# Mutations at the interface of a minibinder and nucleoid-associated protein A3E87_10840

## The starting complex

The starting design was a 91-residue minibinder that laid two helices against nucleoid-associated protein A3E87_10840 from Gammaproteobacteria. All structures and binding outcomes here were computed from models, and none was measured.

Target sequence: MPSNDQLNNLMTKAKEMQDQMKSIQSKIANIKVTGEAGGGLVKVIMKGNHSVESVEISPTLMGEEPDMLEDLVAAAINSAAAKVEKQTKEEMLQLAKDMNLPENFGM

Starting design: PPDRVAAELTLERDGRTARVTYTLYRDGDELRSRLEVRVDDGDEPVRFVADDPDEEALREAIELALRVVTDPDQQDMLARFLGFRLFLANN

Binder helix 1 covered the target's N-terminal region, with Glu55, Leu58, Arg59, Ile62, Glu63 and Leu66 arranged over target Pro2, Leu7, Leu10 and Met11. Arg59 also hydrogen-bonded to target Asn8. Helix 2 continued along the target, from polar contacts with Gln6 and Lys13 to a greasy surface formed by Met17, Met21, Met99 and Phe105.

## Position 63 and the face of helix 2

The first design carried E63N, replacing a helix 1 glutamate that lay against target Leu7. It ranked about the same as the start, which remained the best design so far. The shorter, neutral asparagine only grazed target Pro2 and Leu7, suggesting that close contact here was dispensable.

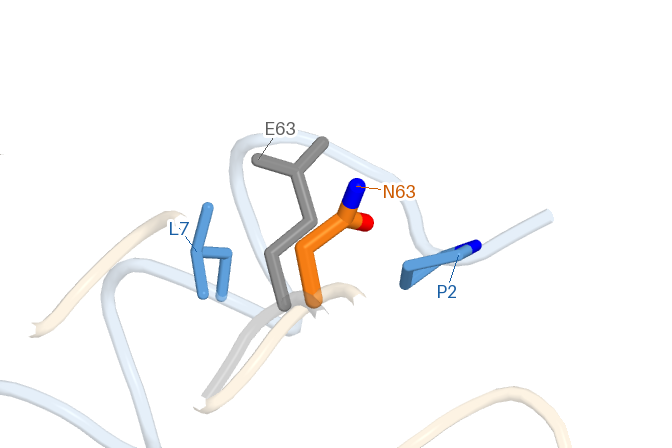
E63N beside target Pro2 and Leu7, with the old side chain in gray, the new one in orange and target residues in blue. The close-ups each come from a single predicted structure, whose polar contacts are dashed; the discussion ignores those that don't recur across predictions.

F81I changed a helix 2 phenylalanine that had no lasting contact with the target. The design ranked far worse and could not be placed reliably on the target. Contacts did not explain this, although a β-branched isoleucine may have suited the helix less well than an aromatic residue.

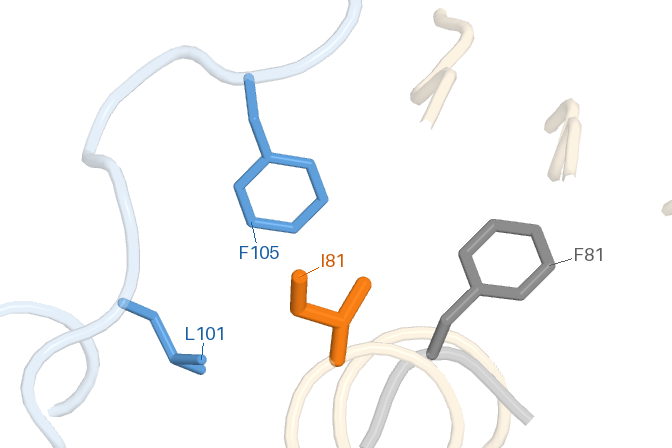
F81I near target Leu101 and Phe105.

The next design combined E55I, R80F and F87N. Glu55 had touched target Met11, Arg80 had rested on Met17 and Met99 while hydrogen-bonding to the Met99 backbone, and Phe87 had covered Gln18, Met21, Lys22 and Gln25. Predicted binding was weaker, and the binding mode became uncertain. Losing the broad ring at position 87 was a plausible cause, but no mutation was tested alone.

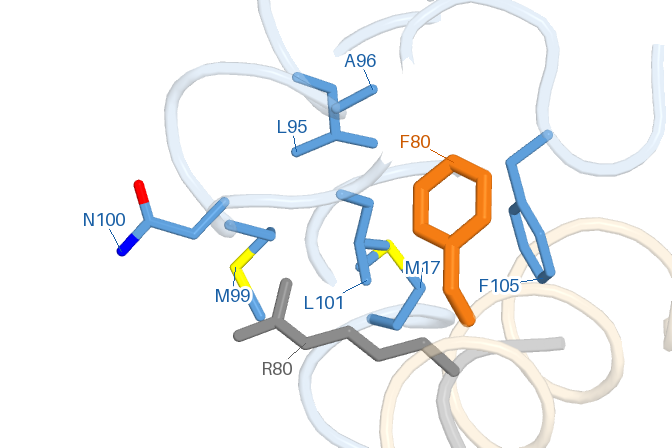
R80F among target Met17, Leu95, Met99, Leu101 and Phe105.

L86V shortened a helix 2 leucine that only brushed target Gln18. This design ranked worse than the start and gave no dependable complex. With so little contact at stake, valine's poorer helix propensity may have been responsible.

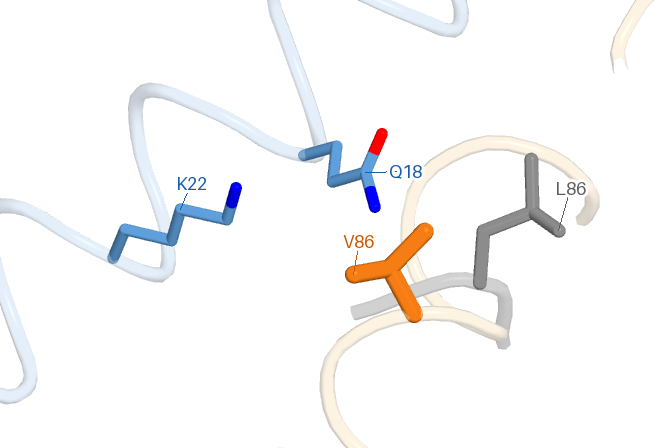
L86V overlaid on the starting complex, near target Gln18 and Lys22.

A79F, R80V and N91Y were made together. Ala79 had sat against target Leu10 and Lys13, Arg80 against Met17 and Met99, and the terminal Asn91 against Lys22. Predicted binding was much weaker, with no well-defined placement. A phenyl ring may have been too large for the alanine's space, though either other mutation could have contributed.

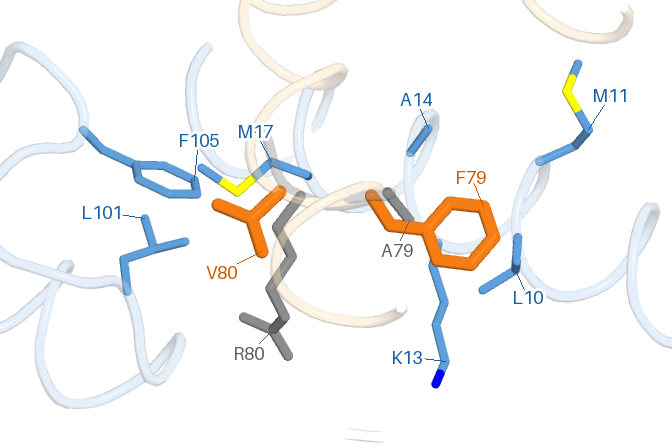
A79F and R80V overlaid on the starting complex, near target Leu10, Lys13, Ala14 and Met17.

## Around target Leu7, Leu10 and Lys13

Binder Gln75, early in helix 2, hydrogen-bonded to target Gln6 and leaned on Leu10 before the mutation Q75L. The resulting design ranked far worse, and its position on the target was unresolved. Leucine could not form that hydrogen bond, and this edge of the interface may have needed a polar side chain.

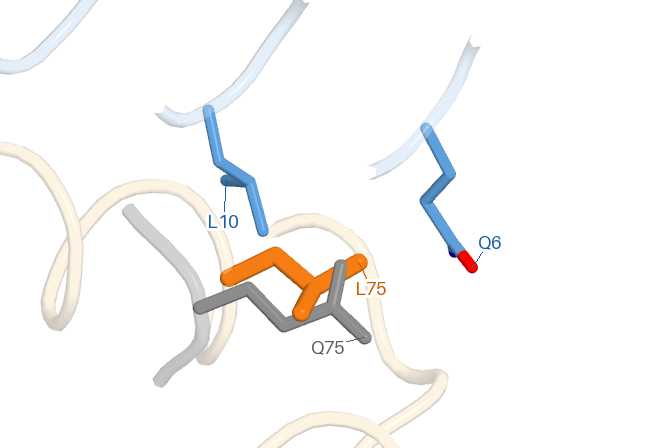
Q75L beside target Gln6 and Leu10.

E63D shortened the glutamate lying on target Leu7 while keeping its charge. Predicted binding fell sharply, and no trustworthy arrangement emerged. Because the similarly sized asparagine had been tolerated, length alone was an unlikely explanation. A charge held closer to the backbone and the nonpolar target surface may have been unfavorable.

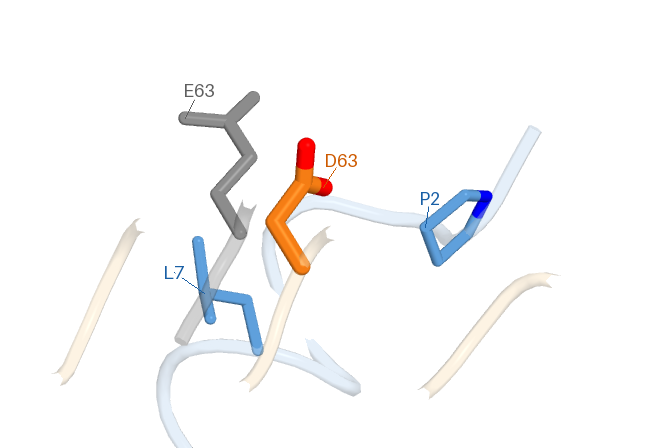
E63D beside target Pro2 and Leu7.

Another design introduced I62V, D76I and R85N. Ile62 had nestled among target Leu7, Leu10 and Met11, Asp76 had formed a salt bridge with Lys13, and Arg85 had skimmed Phe105. It ranked far worse, without a reliable docked structure. Reduced hydrophobic filling and loss of the charge pair were both possible causes, and the starting design was retained.

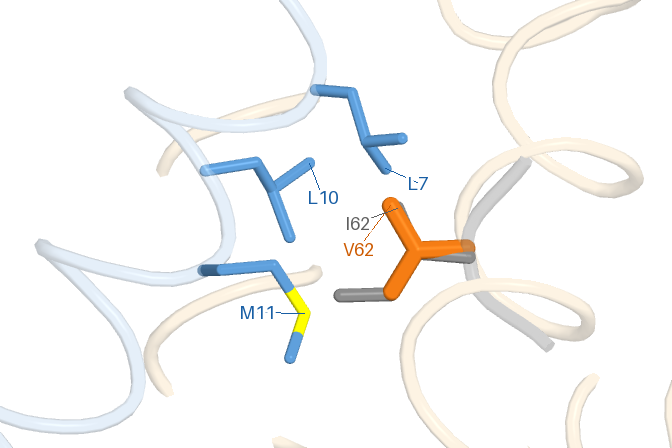
I62V among target Leu7, Leu10 and Met11.

## The middle of helix 2 and its neighbors

R80E reversed the charge of the residue that met target Met17 and Met99. The ranking was essentially unchanged, and the mutation was not kept. Glutamate held on to Met17 but lost Met99, including the backbone hydrogen bond. Elsewhere, binder Asn91 gained target Gln25 and binder Arg59 lost Leu7. Arginine's positive charge therefore appeared unnecessary in this largely nonpolar site.

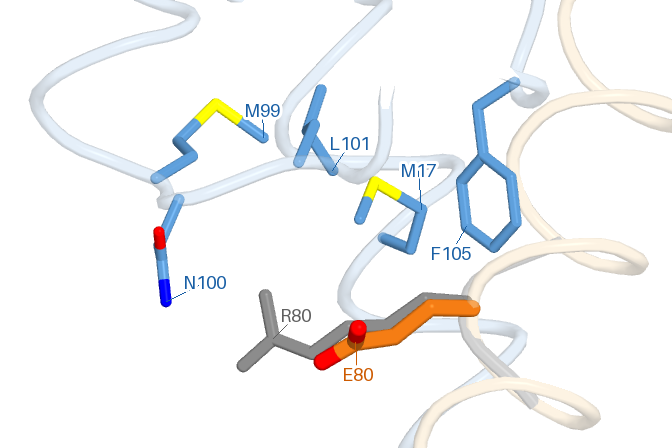
R80E near target Met17, Met99, Leu101 and Phe105.

G83I and N90L enlarged or reshaped two lightly engaged helix 2 residues, with Gly83 lying near target Ala14, Met17 and Gln18, and Asn90 near Gln18. The pair ranked far worse and left the complex poorly defined. A branched isoleucine may have fitted badly so close to the target helix, but its effect could not be separated from that of N90L.

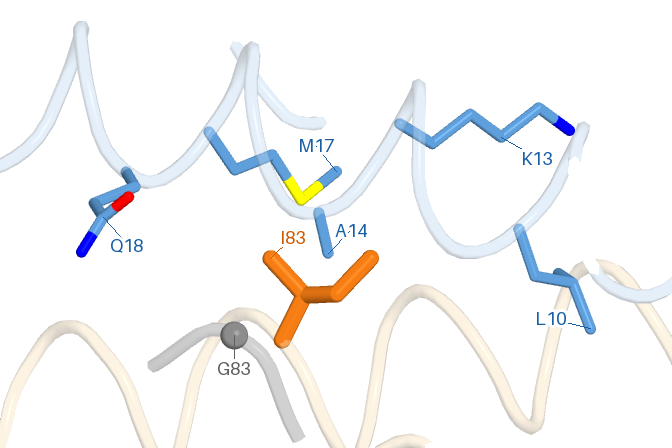
G83I facing target Ala14, Met17 and Gln18.

F81W returned to the phenylalanine that lacked a persistent target contact. Predicted binding was stronger, and this became the best design so far. The tryptophan reached target Phe105, while binder Ala79 lost its contact with Lys13. The larger ring probably bridged a gap to the target's C-terminal loop, which neither phenylalanine nor isoleucine was seen to do.

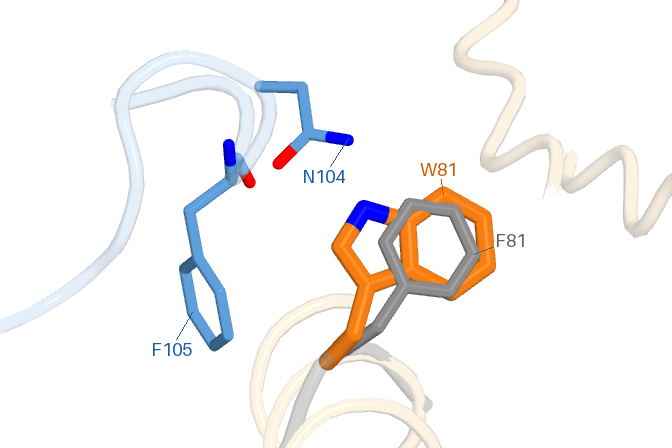
F81W beside target Asn104 and Phe105.

With Trp81 in place, E55V, D76Q and F87M altered the residues contacting, respectively, target Met11, Lys13 and the stretch from Gln18 to Gln25. The design ranked far worse than the best design so far. Val55 scarcely reached Met11, Gln76 touched Lys13 without a salt bridge, and Met87 kept Gln18, Met21 and Lys22 but lost Gln25. Binder Arg80 gained target Met99, while Met77 lost Pro102. All three mutated sites gave something up, so the penalty may have been shared.

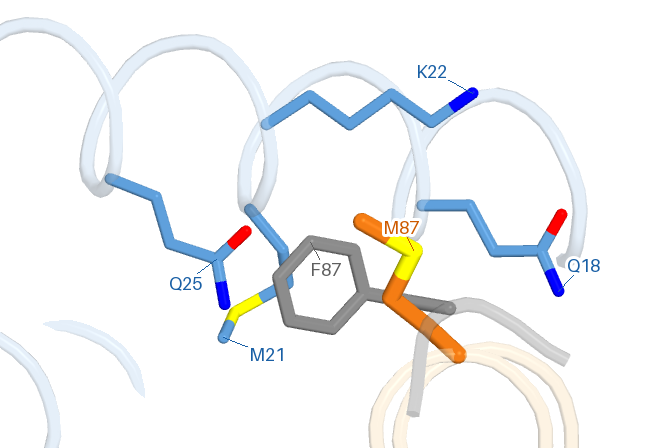
F87M against target Gln18, Met21, Lys22 and Gln25.

R80F and N91Q were also added to the Trp81 design, in which Arg80 lay on target Met17 and Phe105 and Asn91 made only glancing contact with Lys22 and Gln25. This combination ranked better and became the best design so far. Phe80 contacted target Lys13, Met17, Met99, Leu101 and Phe105, and Gln91 hydrogen-bonded to Gln25. An aromatic ring plausibly suited this hydrophobic pocket better than a charged group, although the gain belonged to the pair. The earlier setback with R80F may have reflected its companion mutations or the absence of Trp81.

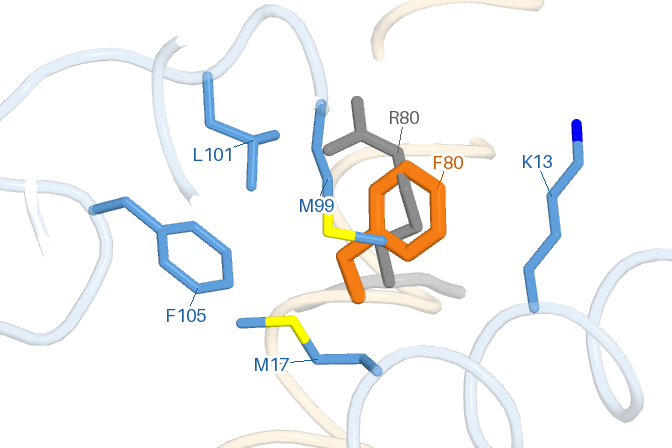
R80F among target Lys13, Met17, Met99, Leu101 and Phe105.

## Helix 1 at Met11 and the C-terminal part of helix 2

E55W, G83N and F84Y came next. Glu55 had touched target Met11, Gly83 had just approached Ala14, Met17 and Gln18, and Phe84 had contacted Met17, Met21, Met92, Phe105 and Gly106. Predicted binding strengthened, and all three were carried forward in the best design so far.

Trp55 extended across target Met11, Ala14, Lys15 and Gln18. Asn83 hydrogen-bonded to the target Ala14 backbone and lay against Gln18 and Met21, while Tyr84 settled on Met92 and Met107. Binder Phe80 gained target Met21 and Leu95 but lost Lys13, and Ala79 gained Met17. Binder Glu63 lost target Pro2, and Gln75 lost its hydrogen bond to Gln6, so that bond alone could hardly explain the Q75L result. Broader coverage and a new polar anchor probably outweighed these losses, but the individual contributions were unknown.

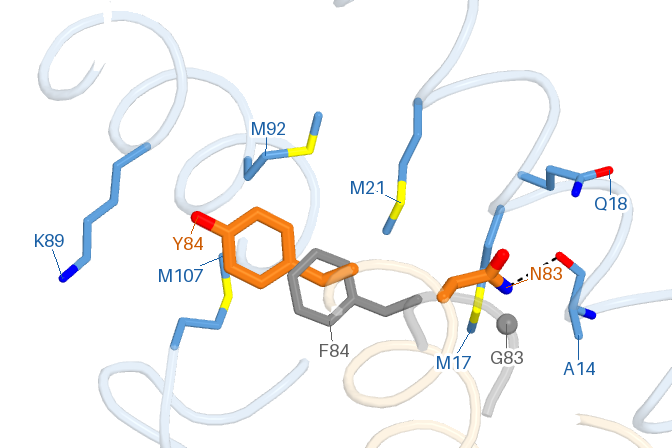
G83N and F84Y near target Ala14, Met17, Gln18, Met21, Met92 and Met107.

L58E and F87A replaced the leucine on target Met11 and the phenylalanine that now spanned Met21, Gln25, Thr88 and Met92. The design ranked far worse, with no convincing placement. A charge beside methionine and the removal of a large ring could each have undermined hydrophobic contact.

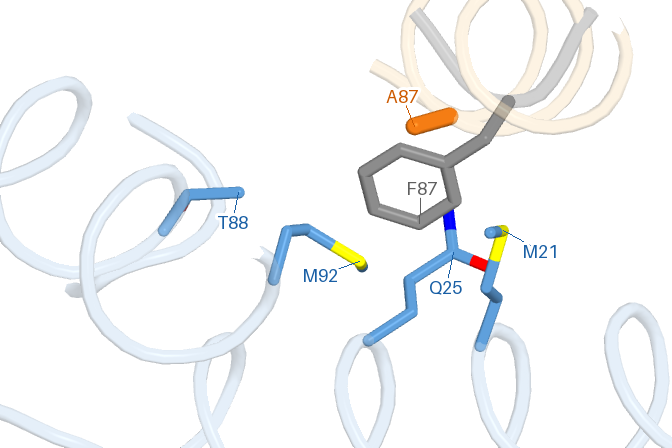
F87A overlaid on the parent complex, near target Met21, Gln25, Thr88 and Met92.

M77L and Q91L changed a methionine resting on target Pro102 and Phe105 and a glutamine that by then only skirted Gln25 and Thr88. Predicted binding was much weaker. Leu77 nevertheless kept both partners and Leu91 lay against target Gln25, while binder Phe80 lost Met107. These modest changes did not account for the size of the drop.

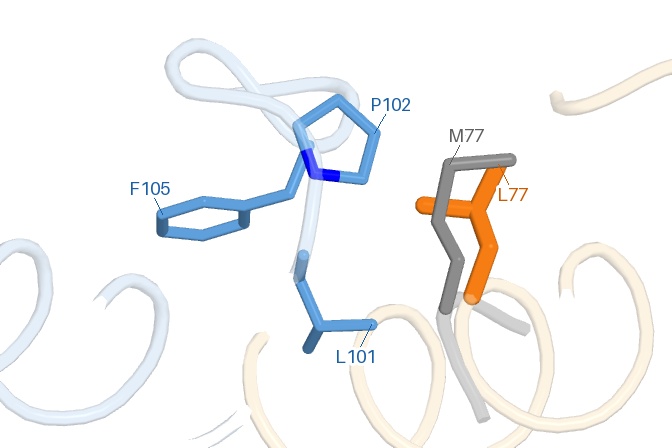
M77L beside target Leu101, Pro102 and Phe105.

Y84W enlarged the ring that sat on target Met92 and Met107. It ranked far worse than the best design so far, and the complex could not be modeled with confidence. Since phenylalanine and tyrosine had both been accommodated, the wider indole may have exceeded the available space.

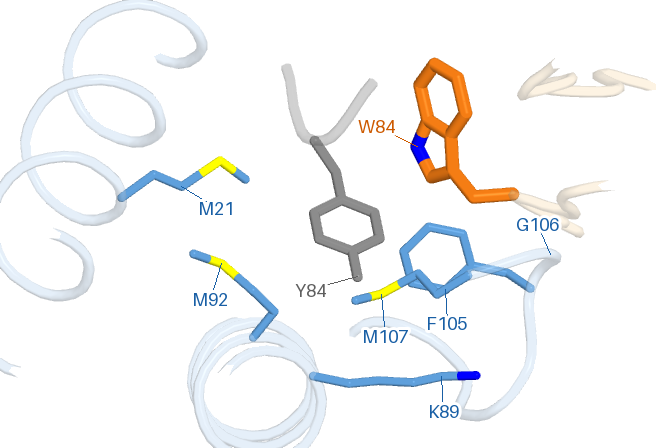
Y84W overlaid on the parent complex, near target Met21, Met92, Phe105 and Met107.

## The resulting interface

The best design overall carried E55W, R80F, F81W, G83N, F84Y and N91Q. It ranked far better than the start, and its interface was predicted with confidence.

Final design: PPDRVAAELTLERDGRTARVTYTLYRDGDELRSRLEVRVDDGDEPVRFVADDPDWEALREAIELALRVVTDPDQQDMLAFWLNYRLFLANQ

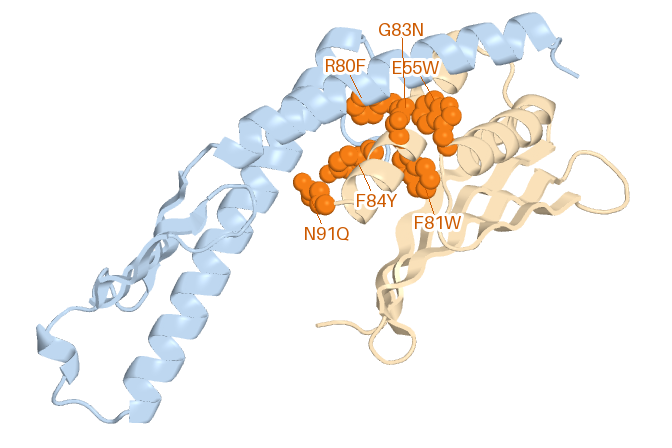
The final complex, with the target in pale blue, the binder in pale orange and side chains that differ from the start as orange spheres.

The predictions favored aromatic residues on helix 2 facing the target's methionine-rich surface. Binder Phe80 filled the pocket lined by target Met17, Met21, Leu95, Met99, Leu101, Phe105 and Met107. Trp81 lay on target Phe105 and, like Arg85, hydrogen-bonded to the Gly106 backbone. Tyr84 and Phe87 extended this cover toward target Met92. On helix 1, the favored arrangement was a broad Trp55 with aliphatic Leu58, Ile62 and Leu66 over target Leu7, Leu10 and Met11.

The better-ranked designs also kept polar partners, with binder Arg59 bonded to target Asn8, Asp76 paired with Lys13 and, in the final design, Asn83 bonded to the Ala14 backbone. Single mutations argued against aspartate at binder position 63, leucine at 75, isoleucine at 81, tryptophan at 84 and valine at 86. Combined mutations suggested, less firmly, keeping Ala79 small and retaining Met77, the charge of Asp76 and the ring of Phe87.